The target is a bacterial GRAM domain-containing protein. Its binding site is a surface of beta strands and adjoining loops, and the binder is a nanobody of 120 residues.

Target sequence: MAKFQLSPGETLIGSGMMSIYLKQGLSKKPFQGNIYITNQRACFKISMMPGALDMDLPLEDIRGFSVSGVAIFTQVTIHSRTGENYSFTGFPAKKLQGWLMQLGVQKL

Starting nanobody: EVQLVESGGGVVQPGRSLRLSCAASGFTFGFYEDHWVRQAPGKGLEWIGNIGYLGNTAYNPSLKSLVTISRDDSTNTLYLQMNSLRAEDTAIYYCARLVFTDDGGFKPYWGKGTLVTVSS

A model of the two together, with the target as the first chain:
């Protein structure tokens, strides 16, 4: 079973339960899991599914993040330098923004 | 025409439990995430929790031990079970369905709300 583990010298900045939006076939679907922001990377693991992390994005590969949403439903999107976009919703969306800004990630 | 209709609200004594229902109709093909949200008198909207497309749930940490969200796909009905109710749980309770779009966004649909009053 895959569990989130810190590398040597890595410290956890914050974590929380969110939904990630992943393309599966012809449509995007929400998958609930946990986001982990460390001093080295942004990671996500879908709950109750074995295997590798579903997102493992070193800070140097993060171009920035953007925020969208309607009413109380906030979406945070992390943009990679290689063009991948990872969108998240959930209760800790405001905290996620803060953790990324603490690490110098630009709000786009 | 899509529609969400909450029911099950009313006056309830402190310490009791109450189950709210949200009947969804008119939604065609799509992927969605269903939410419960409440608004106490004079307060802003407070998120209670959700149930995702695959049935996983998440809750506001301050309410986690008091509420349970479930969904019956055969009747297209969302439920909120609330336990050990207190006067501070008096609020209008809304269900909302987020329908995901192919471009990576979503559109929220709201019910009209159902009033719960916790009172001796």
């Amino acid at each position: 079973m895959a569990k989130f583990q810190l590398s040597p010298g890595e410290t956890l900045i914050g974590s929380g339960m969110m939904s990630i939006y992943l393309k599966q076939g012809l449509s995007k679907k929400p998958f609930q899991g946990n986001i982990y922001i460390t001093n080295q990377r942004a990671c996500f693991k879908i709950s109750m599914m074995p295997g590798a992390l579903d997102m493992d994005l070193p800070l140097e590969d993060i171009r920035g993040f953007s925020v969208s949403g309607v009413a109380i439903f906030t979406q945070v999107t992390i943009h990679s330098r290689t063009g991948e976009n990872y969108s998240f919703t959930g209760f800790p969306a405001k905290k996620l923004q803060g953790w990324l800004m603490q690490l110098g990630v630009q709000k786009l | 025409e899509v529609q969400l209709v909450e029911s099950g609200g009313g006056v309830v004594q402190p310490g009791r439990s109450l189950r709210l229902s949200c009947a969804a109709s008119g939604f065609t093909f799509g992927f969605y995430e269903d939410h419960w949200v409440r608004q106490a008198p004079g307060k802003g909207l407070e998120w209670i929790g959700n149930i995702g497309y695959l049935g996983n749930t998440a809750y506001n940490p301050s309410l986690k031990s008091l509420v349970t969200i479930s969904r019956d796909d055969s009747t297209n009905t969302l439920y909120l079970q609330m336990n050990s109710l207190r006067a501070e749980d008096t609020a209008i309770y809304y269900c909302a369905r987020l329908v995901f779009t192919d471009d990576g966004g979503f559109k929220p649909y709201w019910g009209k709300g159902t009033l719960v009053t916790v009172s001796s």

On the target, the strands present M17, S19, Y21, P30, Q32, F73 and Q75, among others, while the loops add residues such as I72 and F91. Numbering runs sequentially along each chain and follows no antibody scheme. All structures and effects described here are model predictions, untested by experiment. Each design is built on, and compared with, the best one so far, called the parent sequence.

## Design 1: A58L/L98E

After A58L/L98E, the interface is predicted to be far less stable. In the parent sequence, A58 in CDR2 touches target M17, and L98 in CDR3 rests against target F73. The variant cannot be placed reliably on the target, so its contacts are unknown. A charged glutamate beside an aromatic ring is a plausible cause, but the two mutations cannot be separated. Neither is kept.

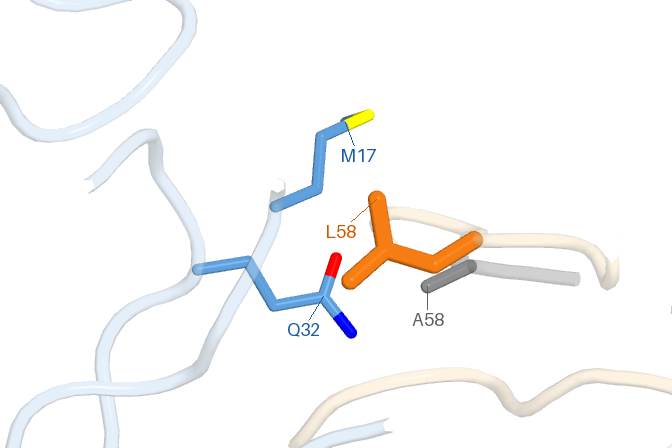
A58L near target M17 and Q32, with the old side chain in gray, the new one in orange and target residues in blue. Each close-up shows one of several predicted models, with close polar atoms joined by dashes; the text goes by what most predictions agree on, which may be fewer bonds.

## Design 2: F100W

The F100W variant's affinity is estimated to be close to that of the parent sequence. In CDR3, F100 lies against target Y21 and P30. Tryptophan keeps both and reaches target T89, while binder F106 picks up target Q75. The added contact brings no evident benefit, so F100 stays.

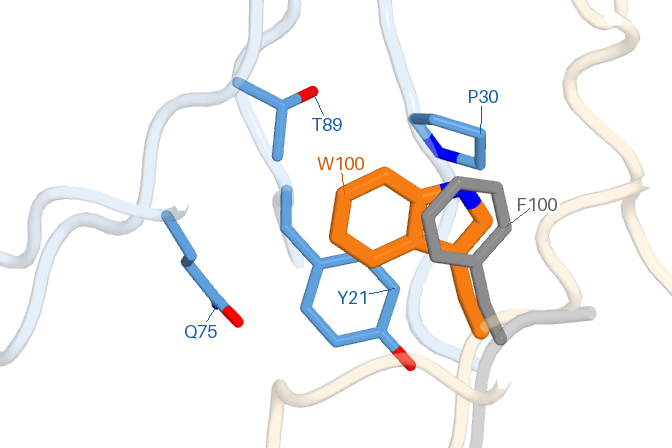
F100W with target Y21, P30, Q75 and T89.

## Design 3: L98F/G104H

According to the structural model, L98F/G104H greatly decreases binding. Both positions lie in CDR3, where L98 meets target F73 and the G104 backbone hydrogen-bonds to target Q75. No dependable arrangement of the complex emerges for the variant. Either larger side chain might crowd the loop, though there are no contacts to confirm it. The parent sequence stands.

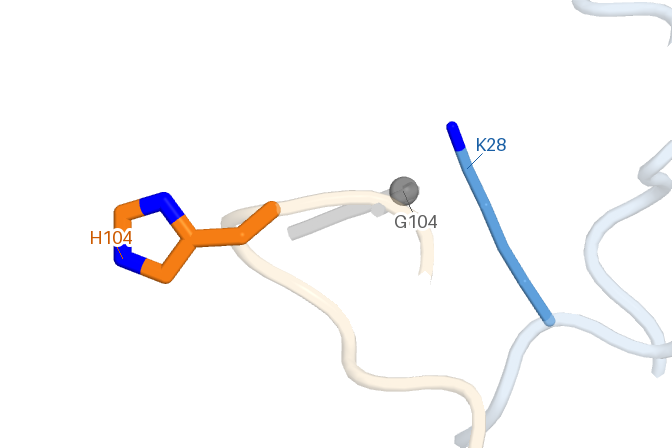
G104H near target K28, with the variant superimposed on the earlier design's pose.

## Design 4: N56I/A58F

The predicted effect of N56I/A58F on binding is favorable. In CDR2, I56 keeps the contact that asparagine makes with target Q32 and adds a backbone hydrogen bond to it. Where A58 reaches only target M17, F58 spreads over M17, M18, Q32 and G33.

Elsewhere, binder F31 gains target P30, and binder D102 gains target S27 and a backbone hydrogen bond with K28. Binder N50 loses its bond to target Q32, and binder L54 leaves target F31. More nonpolar cover over the strands may explain the gain, though neither mutation can be credited alone. This becomes the parent sequence.

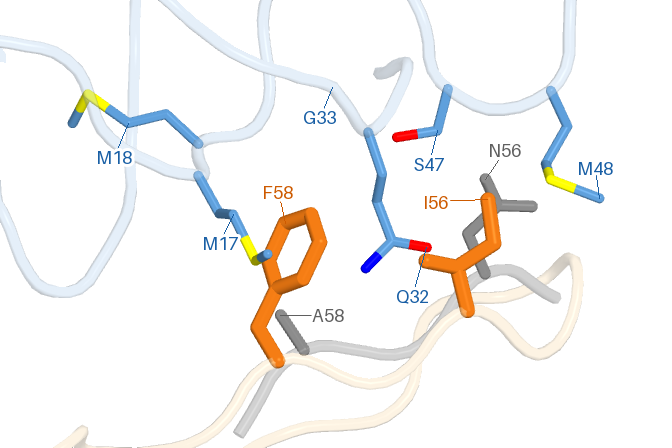
N56I and A58F with target M17, M18, Q32, G33, S47 and M48.

## Design 5: G105S

The G105S mutation is expected to leave affinity about where it is. In CDR3, the G105 backbone hydrogen-bonds to target Y21, whereas serine only grazes that residue. The bond therefore seems dispensable, but serine offers no advantage and is not adopted.

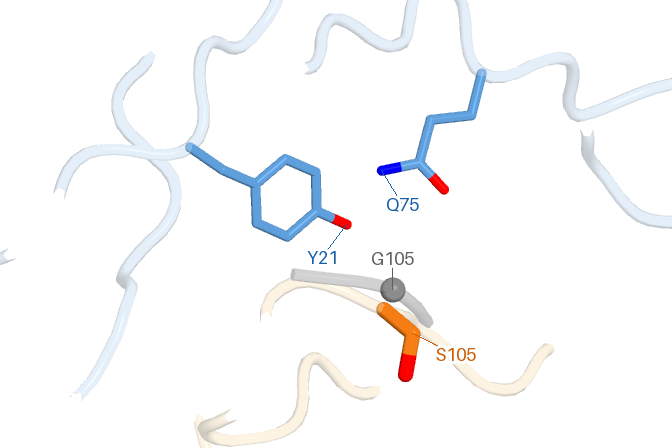
G105S beside target Y21 and Q75.

## Design 6: E33G

The modelled interface is less stable after E33G. E33 in CDR1 hydrogen-bonds to target S19, and glycine makes no lasting contact in its place. A carboxylate is a good partner for a serine hydroxyl, so the lost bond probably matters, although glycine's flexibility could also contribute. E33 is retained.

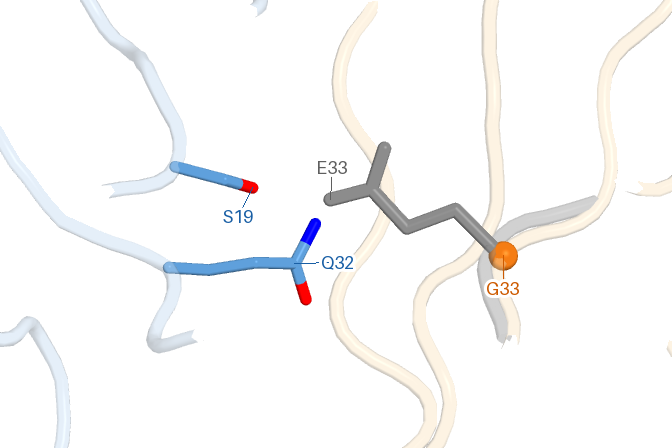
E33G with target S19 and Q32.

## Design 7: F29S/G104P

The estimated affinity of F29S/G104P is similar to that of the parent sequence. Binder position 29, in CDR1, has no persistent target contact with either side chain. In CDR3, proline trades the G104 backbone bond to target Q75 for contact with target Y21, and binder D102 lets go of target S27 and K28. These changes may offset one another. Neither mutation is carried forward.

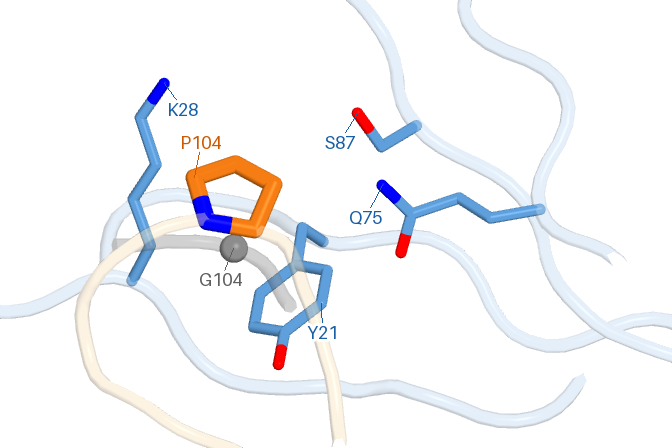
G104P among target Y21, K28, Q75 and S87.

## Design 8: F58D/D102Q

In the model, F58D/D102Q leaves binding essentially unaffected. D58 in CDR2 retains only target M17 from the patch covered by phenylalanine. Q102 in CDR3 touches target S27 and bonds to the K28 backbone just as aspartate does, which fits a bond that needs no particular side chain.

The contacts do not explain why losing the ring costs so little, and the result cautions against crediting F58 alone for design 4. The parent sequence is unchanged.

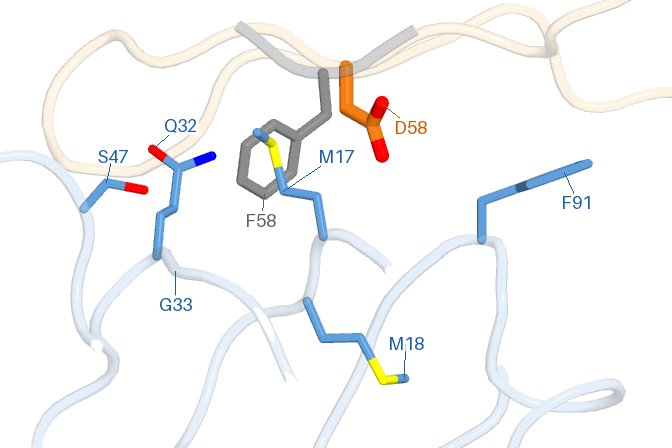
F58D with target M17, M18, Q32, G33, S47 and F91.

## Design 9: G52L/F106W

The computed effect of G52L/F106W on binding is strongly unfavorable. G52 in CDR2 only brushes target Q32, while leucine presses against it, and binder I56 loses its backbone bond to that residue. In CDR3, F106 contacts target F73 and T89; tryptophan keeps F73 but exchanges T89 for G69 and V70. Added bulk at either position may disturb the existing fit, and both mutations are dropped.

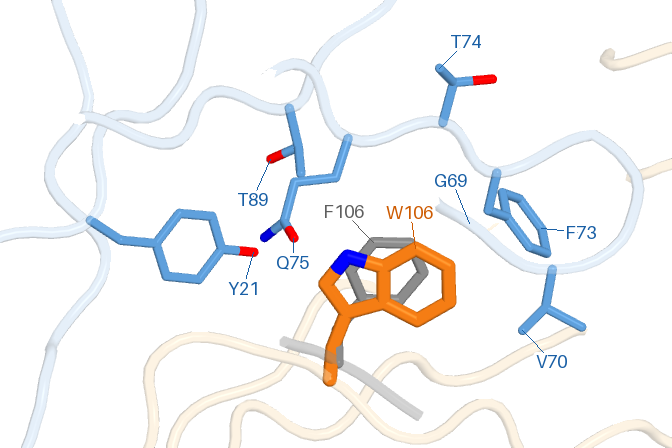
F106W with target residues including G69, V70, F73 and T89.

## Design 10: H35V

The H35V mutation is predicted to compromise affinity. Both side chains at this CDR1 position touch target F73. With valine, framework residues V37 and W47 also reach F73, and W47 meets target G90. However, binder F31 loses target P30, and binder G105 loses its bond to target Y21. The smaller, branched residue may let the nanobody settle differently around F73 at the expense of its loops. H35 stays.

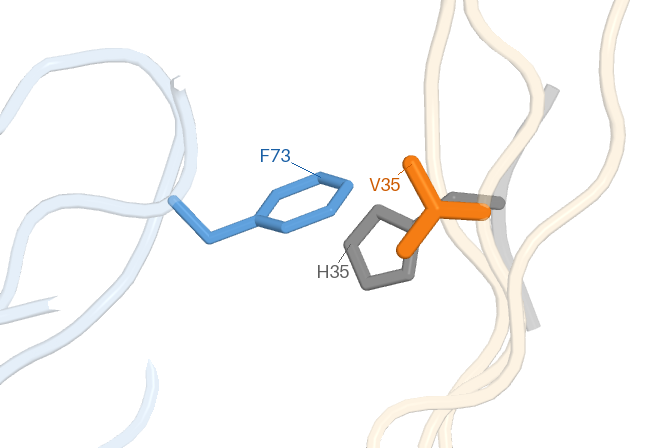
H35V next to target F73.

## Design 11: D102Q/P108D

After D102Q/P108D, the predicted interface is about as stable as before. Both mutations are in CDR3. Q102 again preserves the contact with target S27 and the backbone bond with K28. P108 sits against target V70, whereas aspartate only skims V70 and F73. The proline contact appears to contribute little, and the parent sequence is retained.

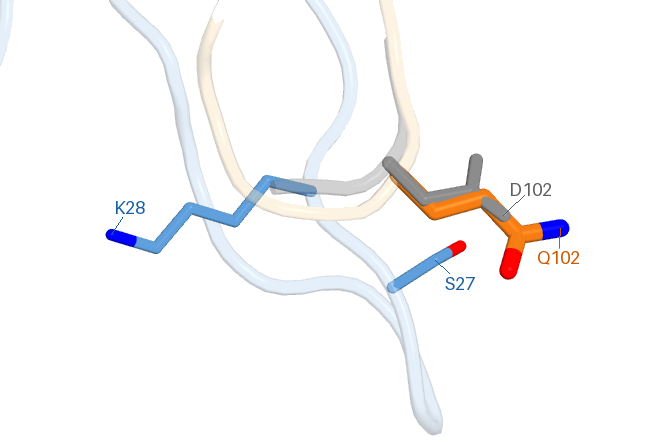
D102Q alongside target S27 and K28.

## Design 12: F100V

The F100V variant's affinity is estimated to be far higher than that of the parent sequence. Valine keeps this CDR3 position's contacts with target Y21 and P30 and adds K28. Binder F31 shifts from target P30 to S27, binder E33 gains target P30, and binder N50 recovers its hydrogen bond to target Q32. Binder D102 releases target S27 and K28.

Tryptophan makes little difference here in design 2, so the position does not seem to reward size. A compact, beta-branched residue may instead let the neighboring loops seat better. This variant becomes the parent sequence.

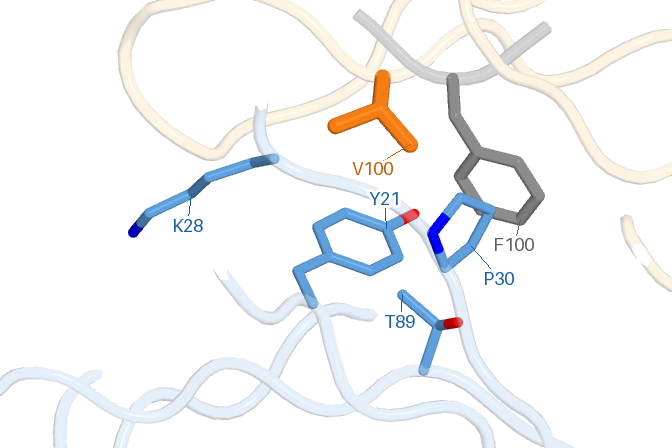
F100V with target Y21, K28, P30 and T89.

## Design 13: I56S/V100F

According to the structural model, I56S/V100F sharply decreases binding. In CDR2, I56 lies against target Q32 and S47 and bonds to Q32 through its backbone; serine offers only a hydrogen bond to Q32. Restoring F100 in CDR3 gives up target K28. Binder F31 also loses target S27, E33 loses target P30, and G52 loses a backbone bond to target Q32.

Undoing the previous gain probably accounts for much of the drop, leaving the role of I56S uncertain. I56 and V100 are kept.

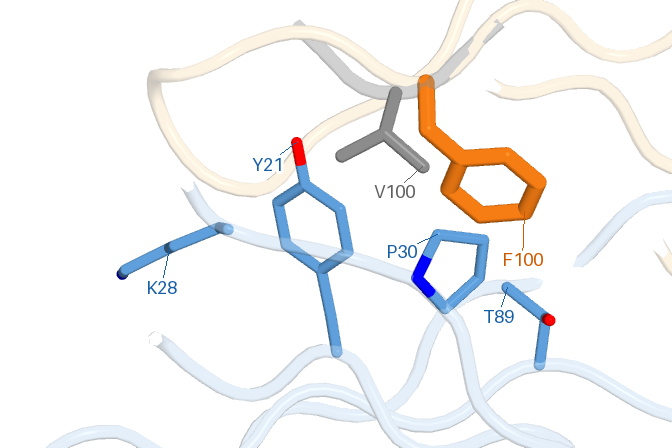
V100F with target Y21, K28, P30 and T89.

## Design 14: N50L/Y53Q

N50L/Y53Q has a favorable predicted effect on binding. Yet both CDR2 positions lose contact: L50 gives up the hydrogen bond to target Q32 and only brushes S19 and Q32, while Q53 abandons the tyrosine's hold on target K29 and P30. The backbone bonds from binder G52 and I56 to target Q32 also go, as does the contact of binder L54 with target F31.

In return, binder E33 bonds to target Q32, binder F31 reaches target Q24, and binder V37 meets target F73. This rearrangement may suit the site better, though the contacts do not clearly explain the gain. Both mutations enter the parent sequence.

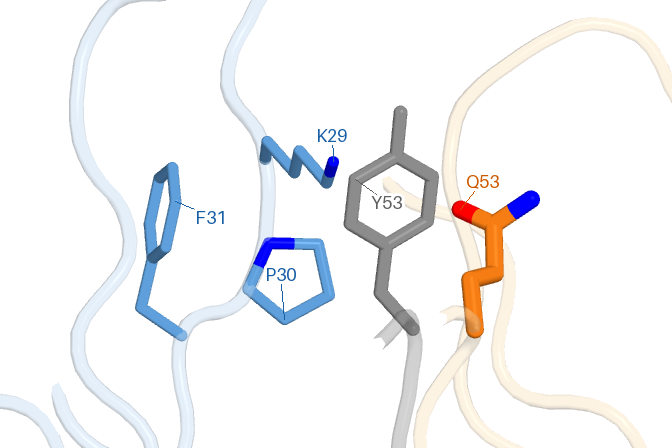
Y53Q near target K29, P30 and F31.

## Design 15: F31R/L98G

The F31R/L98G pair is expected to weaken affinity. In CDR1, F31 lies along target Q24, S27 and K29, while arginine keeps only K29, bringing like charges together. In CDR3, glycine removes the L98 contact with target F73. Binder V37 and A96 also lose F73, although P108 gains it, and binder F106 loses target G69. Charge repulsion, a thinner hydrophobic shell around F73, or both could be responsible. Neither mutation is kept.

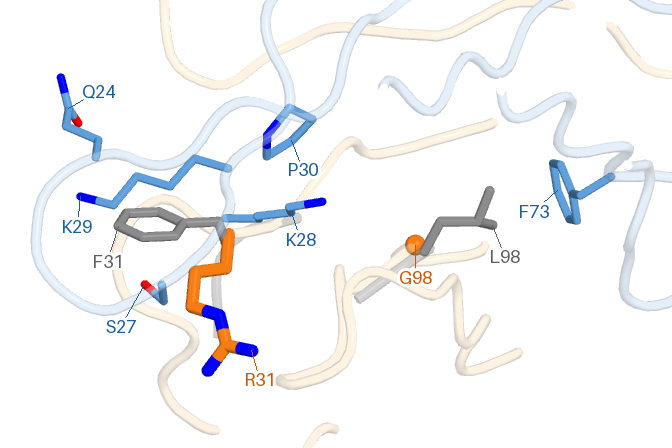
F31R and L98G with target Q24, S27, K28, K29, P30 and F73.

## Design 16: G104P

The interface after G104P is predicted to be far less stable. The backbone bond from this CDR3 position to target Q75 survives. Binder F31 gains target K28 and P108 gains target F73, while V37 loses target F73 and F106 loses target G69.

These modest shifts do not explain so large a drop. Proline is tolerated in design 7, alongside F29S and in an earlier parent sequence, so any cost of its rigid backbone seems to depend on the surrounding residues. G104 stays.

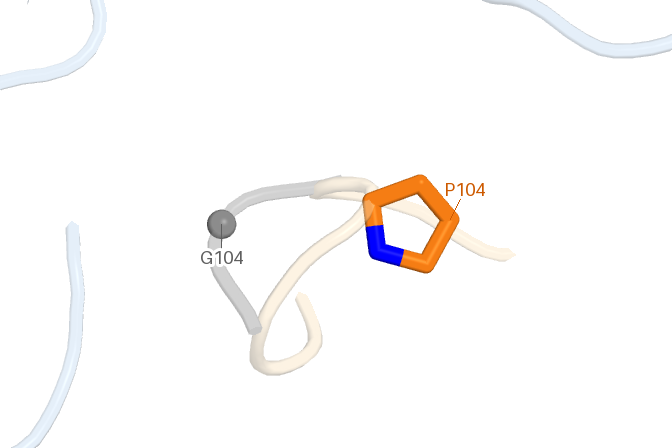
G104P with the old binder superimposed on the new pose and no target residue near enough to be drawn.

## What the target wants from a binder

The best sequence overall is design 14, which carries N50L/Y53Q/N56I/A58F/F100V. It is predicted to bind far better than the starting nanobody, and its interface is modelled with confidence.

Final nanobody: EVQLVESGGGVVQPGRSLRLSCAASGFTFGFYEDHWVRQAPGKGLEWIGLIGQLGITFYNPSLKSLVTISRDDSTNTLYLQMNSLRAEDTAIYYCARLVVTDDGGFKPYWGKGTLVTVSS

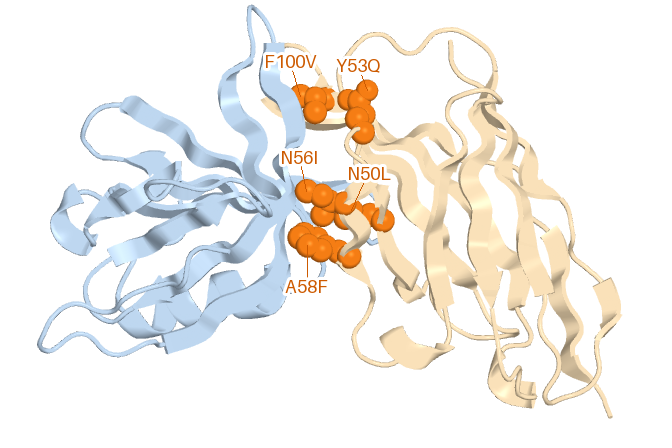
The final complex, with the target in pale blue, the binder in pale orange and the side chains that differ from the start as orange spheres.

The predictions favor a largely hydrophobic enclosure for target F73, formed by binder H35, V37, A96, L98, F106 and W110. The framework extends this surface, with V37 and L45 against target I72, and W47, N60 and P61 against target F91.

Along the strands, the clearest preference is for compact valine over an aromatic ring at binder position 100, facing target Y21, K28 and P30. The predictions also favor a hydrogen-bonding glutamate at 33 for target S19 and Q32. The binder pairs I56/F58 and L50/Q53 are supported only as pairs, and the ring at 58 appears replaceable.

They disfavor shrinking binder H35 to valine, stripping E33 of its side chain, and placing proline at 104 in the final sequence. Paired mutations also suggest caution about replacing L98, putting a positive charge at 31, and adding bulk at 52 or 106. Across this site, predicted binding seems to depend more on how the loops fit together than on how much of the target any one side chain touches.